Antibody side-chain swaps against an ABM domain-containing protein

The target is an ABM domain-containing protein from Gammaproteobacteria: MIVIRIRLKVDQENKHALLTHLKTEVQKNKTLSGCLTYSLYQDVSESNTYLLYEEWDNLESFNLYKNSAEFQKIMIALSPLLAGPPDSVYYDSEIVGP

The starting antibody Fv, with heavy (H:) and light (L:) chains each numbered sequentially, is: VH: EVQLQQSGPELVKPGASVKMSCKASGYGSTSQLAHWVKQKPGQGLEWIGYIFLDDGYIKYNEKFKGKATLTSDKSSSTAYMELSSLTSEDSAVYYCARDLVMSYWGQGTLVTVSA VL: DIVMTQSPATLSVTPGDRVSLSCRASQSVYNWLHWYRQKSHESPRLLIKYVNILESGIPSRFSGSGSGSDFTLSINSVEPEDVGVYYCQNTDQTPVTFGSGTKLEIK

The predicted pose of the binder on its target:
């Protein structure tokens, strides 16, 4: 199972535009083949910081998504909105407990 | 008008440490991101890392972990970088830059490590 | 890490020439590609952000194009003040990486 976490920092004036794009992506991407989880969270201690959390059944499924025209469109749409580069980490993971 | 003022040149011996500063004046409240960039004489630009002055979040280039330490003081709009265990390979100009797209650059801090 | 490859390494031109500088990324950086110029003994200066958006105060003879992994900086009529080293940069992930640079000089 592939776990993806992406830290996103946004300036306050861009927050509404960012959330509009990402809420749409969250709803669409939950139905993608191989996508197990696709959720957006806000840091309760820093309101301009978000975590995009994804689980994919394998790397191939994630790479099909990452190479898609839709992924390219969202990366381009976010570029003027973010206050820093997206901070992404990928894990090759197994469930070891409930 | 935003200006970044860096601390002055440093001449230091191998094994020493140096701490440099980068102060923004006239800087707005939109971006709190400060980058540090190394340039050896006659060479290109190498990214060291960044710090967000507002929450202290830091990201390092792996090549500089253990060499560089980033800190900041939000109230004075100042970013700091400390270089430790200096060698001749650390002799370079060190720039600070602000915003994601490095819209503002300091004048550079020359560090010379000489035996 | 994303490798940014610039070509040519050196470009010698006559004032008034149209020039193009190439930047290639080792993987797609989407539109998170920026261009800087560094004049001798100066700090780098942002010219173009997000492929094709001119920074305030940069002359309109500069333009940018490309997408994905292949990008071009164009100067439609080179002036003597354009001498320097030009760097491309990506910011779509960390580490942030710069190209090796293209030195622009006057014949």
């Amino acid at each position: 199972m592939i776990v993806i976490r992406i830290r996103l920092k946004v300036d306050q004036e861009n927050k509404h535009a960012l959330l509009t794009h990402l809420k749409t992506e969250v709803q669409k991407n939950k139905t993608l083949s191989g996508c197990l989880t696709y959720s957006l969270y806000q840091d309760v201690s820093e309101s301009n910081t978000y975590l995009l959390y994804e689980e994919w059944d394998n790397l191939e499924s994630f790479n099909l998504y990452k190479n898609s025209a839709e992924f390219q469109k969202i990366m381009i749409a976010l570029s003027p909105l973010l206050a820093g580069p997206p901070d992404s980490v990928y894990y090759d993971s197994e469930i070891v407990g409930p | 008008e935003v200006q970044l003022q860096q601390s002055g040149p440093e001449l230091v011996k191998p094994g020493a440490s140096v701490k440099m500063s980068c102060k923004a004046s006239g800087y707005g409240s939109t971006s709190q991101l400060a980058h540090w960039v190394k340039q050896k004489p006659g060479q290109g630009l190498e990214w060291i890392g960044y710090i967000f002055l507002d929450d202290g979040y830091i990201k390092y280039n792996e090549k500089f972990k253990g060499k560089a330490t980033l800190t900041s003081d939000k109230s004075s709009s100042t970013a700091y970088m400390e270089l430790s265990s200096l060698t001749s390979e650390d002799s370079a100009v060190y720039y600070c830059a602000r915003d994601l797209v490095m819209s503002y650059w300091g004048q550079g801090t020359l560090v010379t490590v000489s035996a | 890490d994303i490798v940014m490859t610039q070509s040519p390494a050196t470009l010698s031109v006559t004032p008034g020439d149209r020039v193009s500088l190439s930047c290639r990324a080792s993987q797609s950086v989407y539109n998170w590609l920026h261009w800087y110029r560094q004049k001798s003994h100066e700090s780098p200066r942002l010219l173009i952000k997000y492929v094709n958006i001119l920074e305030s105060g940069i002359p309109s003879r500069f333009s940018g194009s490309g997408s994905g992994s292949d990008f071009t900086l164009s100067i439609n009529s080179v002036e003597p003040e354009d001498v320097g080293v030009y760097y491309c940069q990506n910011t779509d992930q960390t580490p942030v990486t710069f190209g090796s640079g293209t030195k622009l000089e006057i014949k």

All structures and binding effects here are computed predictions, not experimental findings.

The first mutant is L:N31D, in CDR-L1, where L:Asn31 packs on the target's helical Ile76 and hydrogen-bonds to its Ser79. It comes out far behind the starting design in the prediction. Aspartate keeps both contacts, so they do not explain the loss; burying a charge beside Ile76 may be costly.

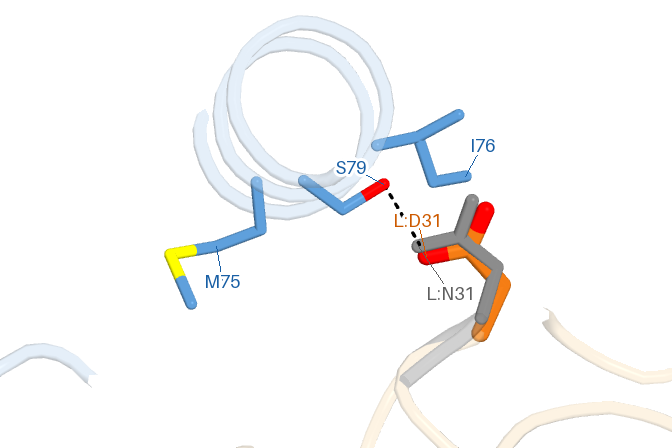
L:N31D near target Met75, Ile76 and Ser79, with the old side chain gray, the new one orange and target residues blue. Only one of the repeated predictions is pictured each time, with dashes for its possible hydrogen bonds; the description keeps to bonds found in a majority of the models.

H:Y50K replaces a CDR-H2 tyrosine that rests on the target's loop residue Pro85. The prediction puts it far behind. No reliable binding pose emerges, plausibly because a flexible, charged lysine cannot offer proline the flat surface of a ring.

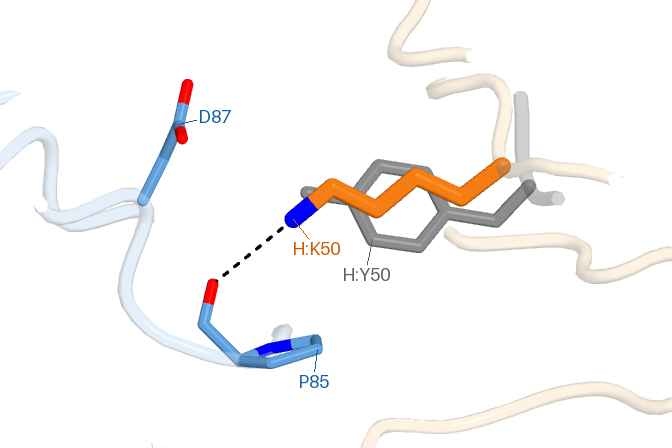
H:Y50K with target Pro85 and Asp87.

In CDR-L3, L:T94K swaps a threonine that only grazes target Pro85 and Asp87. This mutant comes out behind in the prediction, although lysine forms a salt bridge with Asp87. That aspartate already pairs with H:Lys59, so another cation may add too little to pay for its bulk.

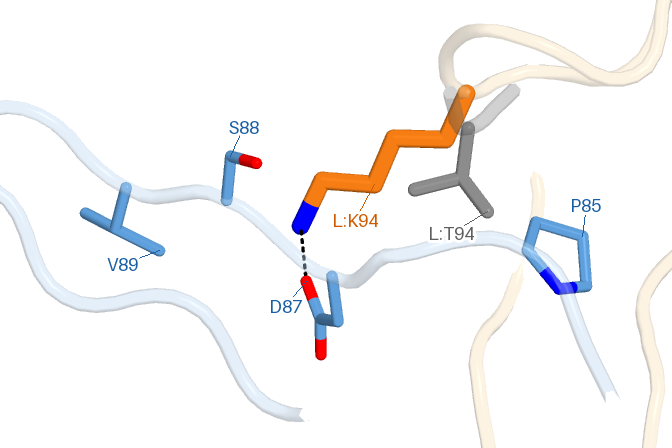
L:T94K with target Pro85, Asp87, Ser88 and Val89.

H:L100I alters the CDR-H3 leucine lying against Ala83, Gly84 and Pro85 of the target loop. In the prediction it falls behind. Isoleucine covers the same residues and L:Tyr50 gains contact with target Pro80, leaving no evident cause for the drop.

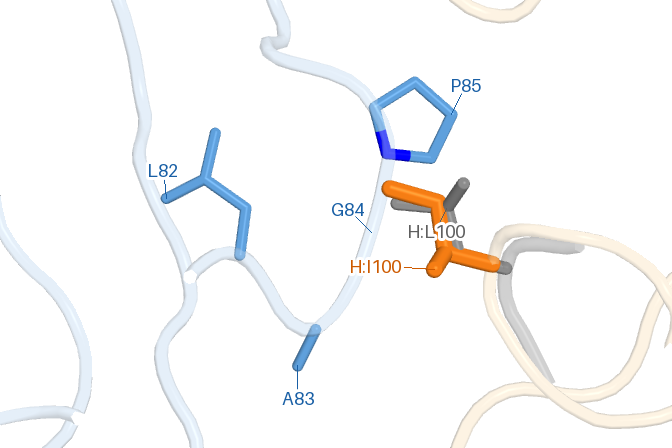
H:L100I with target Leu82, Ala83, Gly84 and Pro85.

Next is H:L33F+H:K59T. H:Leu33, in CDR-H1, skims the same loop, while H:Lys59, in CDR-H2, packs and forms a salt bridge with target Asp87. The pair lands far behind in the prediction, with no dependable pose. Crowding by phenylalanine or loss of the charge pair could be responsible.

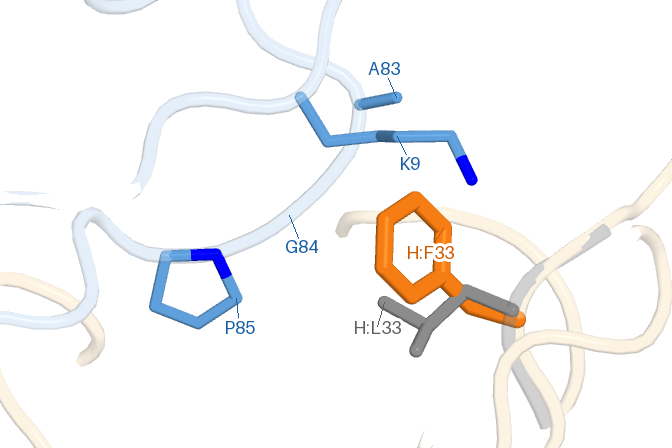
H:L33F, laid onto the earlier design's pose, with target Lys9, Ala83, Gly84 and Pro85.

H:L100H returns to the leucine on target Ala83, Gly84 and Pro85. It comes out ahead in the prediction and replaces the starting design as the incumbent. Histidine keeps the packing and hydrogen-bonds to the backbone of target Leu82. Nearby, H:His35 reaches Pro85, H:Tyr50 bonds to that proline's backbone, and L:Tyr50 meets Pro80. A polar ring probably suits a loop with backbone groups available for bonding.

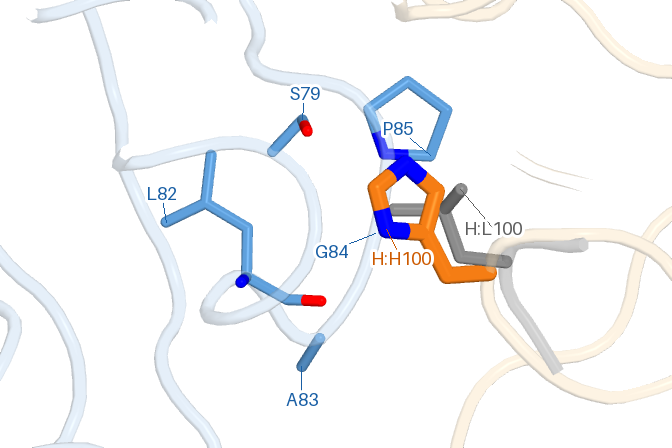
H:L100H with target Ser79 and Leu82 through Pro85.

L:N31S+L:Y50W changes the asparagine on target Ile76 and Ser79, along with a CDR-L2 tyrosine that covers Ser79 and Pro80 and bonds to the Ser79 backbone. The prediction places it behind the incumbent. Serine scarcely reaches the helix, tryptophan packs without the hydrogen bond, and several contacts with Pro85 disappear. Either swap could be at fault, since both give up a bond to Ser79.

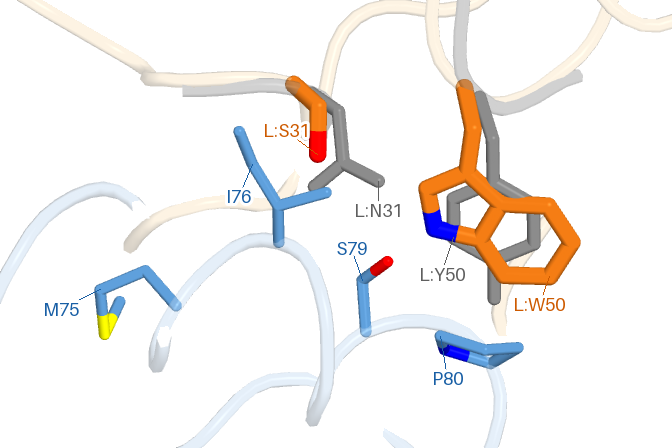
L:N31S+L:Y50W with target Met75, Ile76, Ser79 and Pro80.

H:D55S removes a CDR-H2 aspartate that forms salt bridges with the target's strand residues Arg7 and Lys9, but also lies against its acidic Glu46. The mutant ends up behind in the prediction. Serine makes little contact with any of them, suggesting that the attraction was worth more than the repulsion cost.

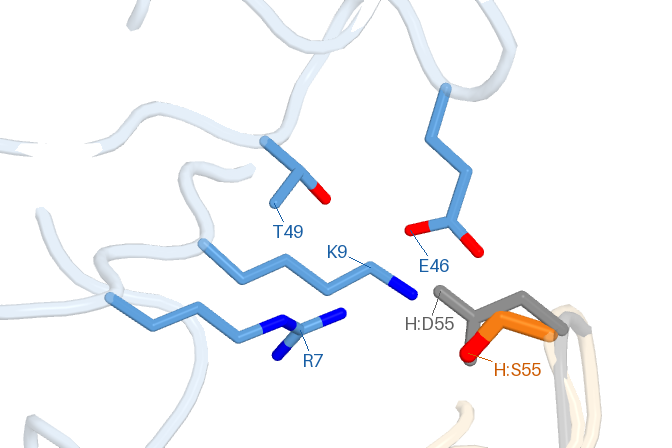
H:D55S with target Arg7, Lys9, Glu46 and Thr49.

H:F52W enlarges the CDR-H2 ring that sits on target Lys9 and Ala83. Its predicted showing is about level, and the incumbent stays. Tryptophan extends to Gly84, while H:Tyr50 loses its bond to Pro85 and H:Asp55 loses contact with Glu46. These shifts may cancel.

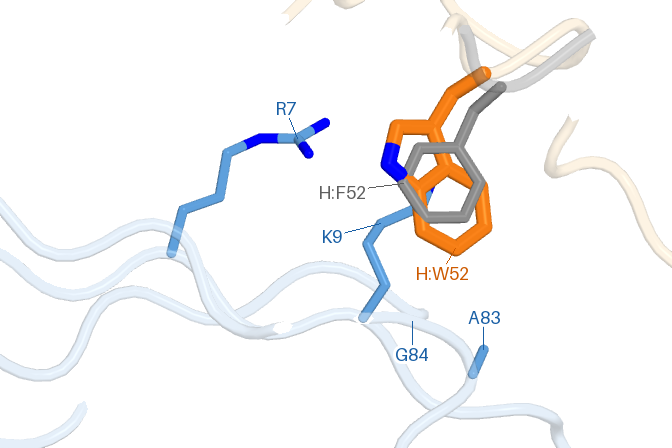
H:F52W with target Arg7, Lys9, Ala83 and Gly84.

H:H100F replaces the histidine that packs on the target loop and bonds to its Leu82 backbone. It comes out far behind in the prediction. Phenylalanine still covers Ala83, Gly84 and Pro85 but cannot make that bond, and light-chain contacts with Pro80 and Pro85 lapse. Taken with leucine and isoleucine, this suggests that histidine's polarity matters more than having a ring.

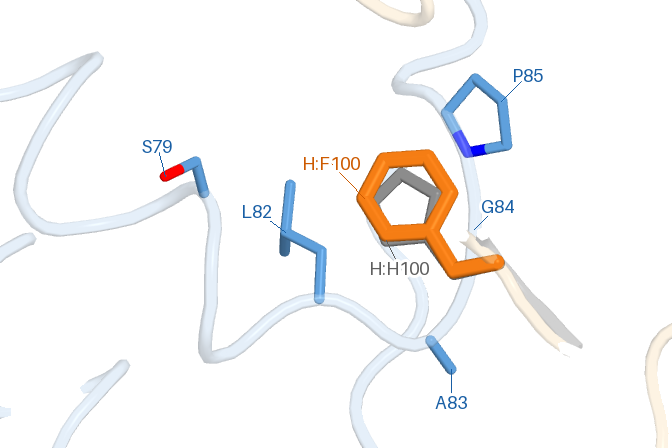
H:H100F with target Ser79 and Leu82 through Pro85.

H:L33S+L:Y30W combines a swap of the leucine skimming the target loop with one of the CDR-L1 tyrosine on target Phe71, Gln72 and Met75. The prediction leaves it far behind. Serine bonds to the Ala83 backbone, and tryptophan shifts to Lys66, Asn67 and Phe71. Contacts with target Asp11 appear, but the salt bridges from H:Asp54 to Lys9 and H:Asp55 to Arg7 break. The binder seems to sit less favorably, through either swap or both.

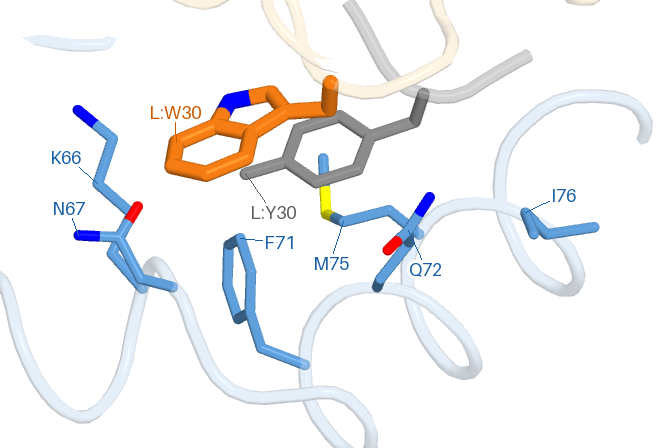
L:Y30W with target Lys66, Asn67, Phe71, Gln72 and Met75.

L:D92Y+L:T94Y alters CDR-L3, where L:Asp92 brushes target Met75 and Pro86, and L:Thr94 brushes Pro85 through Asp87. This mutant trails in the prediction. L:Tyr92 packs on Met75, and L:Tyr94 packs on Pro85 and Asp87 and bonds to the Pro85 backbone. However, H:Tyr50 and H:His35 lose their hold on that proline, so the new rings may simply displace better partners.

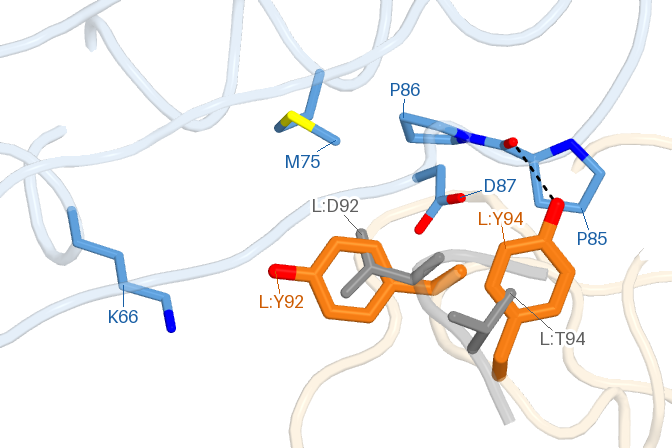
L:D92Y+L:T94Y with target Met75, Pro85, Pro86 and Asp87.

H:Y50N+L:N31K exchanges the tyrosine holding target Pro85 and the asparagine on Ile76 and Ser79. It finishes far behind in the prediction, without a trustworthy pose. Both positions have already fared badly with other single swaps, so either may contribute.

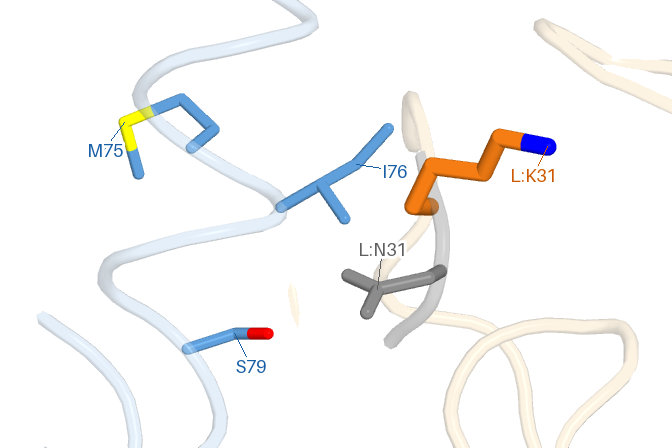
L:N31K with target Met75, Ile76 and Ser79.

In H:Y57R+L:D92L, the CDR-H2 tyrosine packs on target Arg7 and Asp87 and hydrogen-bonds to the latter, while the aspartate lightly touches Met75 and Pro86. The pair comes out ahead in the prediction and joins H:L100H in the incumbent. Arginine packs on Arg7 despite their like charges, leucine makes only glancing contacts, and L:Thr94 settles on Pro85. The H:Asp55 bridge to Arg7 is lost, as are the H:His35 contact and H:Tyr50 bond with Pro85. These contacts explain the gain poorly. Removing a charge near nonpolar Met75 and Pro86 might help, but neither swap is tested alone.

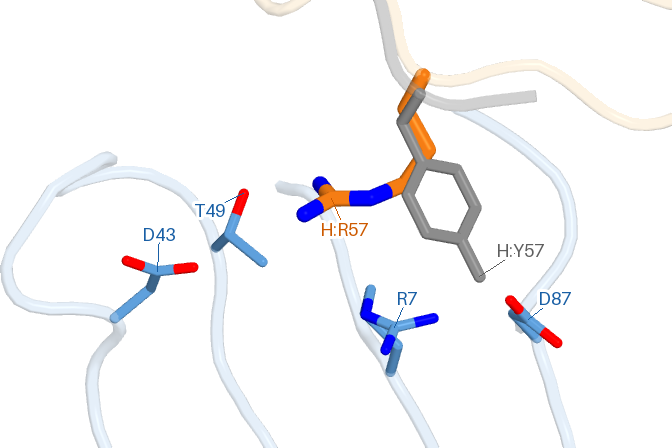
H:Y57R with target Arg7, Asp43, Thr49 and Asp87.

H:F52W is now tried on this incumbent, whose phenylalanine still rests on target Lys9 and Ala83. The prediction is about even, and the swap is not kept. Tryptophan again adds Gly84, perhaps offset by lost packing of H:Lys59 on Asp87 and L:Thr94 on Pro85.

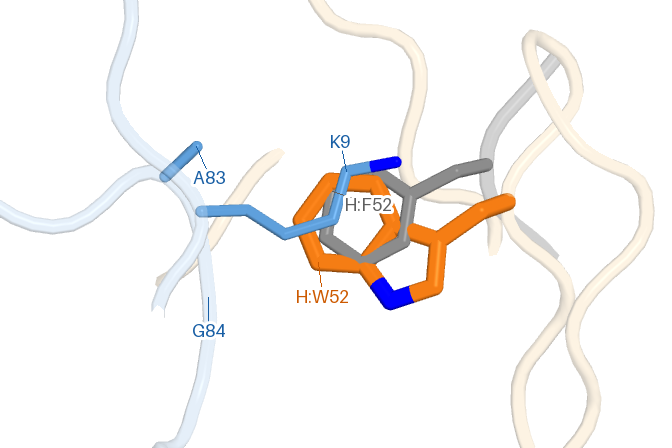
H:F52W with target Lys9, Ala83 and Gly84.

H:S29Y+H:F52W pairs that swap over target Lys9 and Ala83 with one at a CDR-H1 serine that has no steady target contact. It comes out roughly tied in the prediction, so the incumbent stands. H:Tyr29 finds no lasting partner either. Tryptophan brings the same gain and losses as before, and added H:His100 contacts with Pro85 and the Ala83 backbone yield no evident benefit.

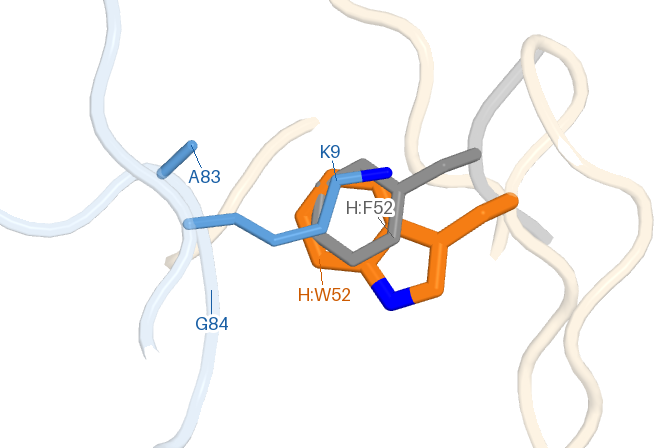
H:F52W beside target Lys9, Ala83 and Gly84.

The best design is H:Y57R+H:L100H+L:D92L, far ahead of the start in the prediction and with a confidently modelled interface: VH: EVQLQQSGPELVKPGASVKMSCKASGYGSTSQLAHWVKQKPGQGLEWIGYIFLDDGRIKYNEKFKGKATLTSDKSSSTAYMELSSLTSEDSAVYYCARDHVMSYWGQGTLVTVSA VL: DIVMTQSPATLSVTPGDRVSLSCRASQSVYNWLHWYRQKSHESPRLLIKYVNILESGIPSRFSGSGSGSDFTLSINSVEPEDVGVYYCQNTLQTPVTFGSGTKLEIK

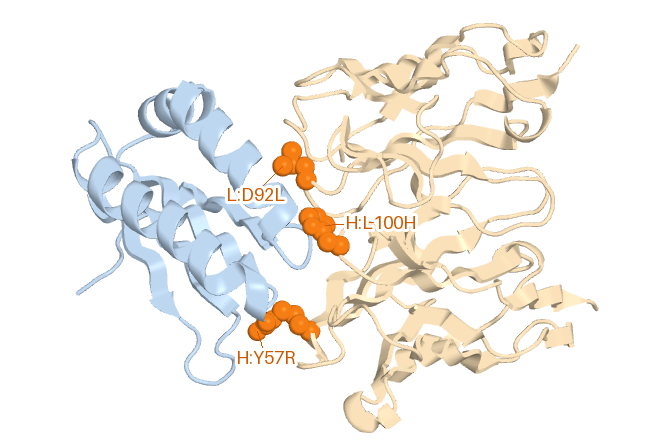
The final complex, with the target pale blue, the binder pale orange and the side chains that differ from the start as orange spheres.

Along the target's loop from Leu82 to Pro85, the predictions favor rings with suitable polar groups: histidine at H:100 to bond to the backbone, and tyrosine at H:50 against Pro85. Phenylalanine and tryptophan serve about equally at H:52. On the target's strands, they favor keeping H:Asp55 by Lys9, alongside the untested H:Asp54, while H:Lys59 pairs with Asp87. H:Arg57 and L:Leu92 are supported only as a pair.

Along the target's helical surface, the favored design keeps L:Tyr30 on Phe71, Gln72 and Met75, and uses neutral L:Asn31 and L:Tyr50 to hydrogen-bond to Ser79. L:Trp32, never varied, bridges Met75 and the loop.

The predictions discourage charge at L:31, loss of the ring at H:50, purely nonpolar side chains at H:100 and bulk at L:94. New contacts often fail to improve predicted binding, so each swap is best weighed against what it disturbs.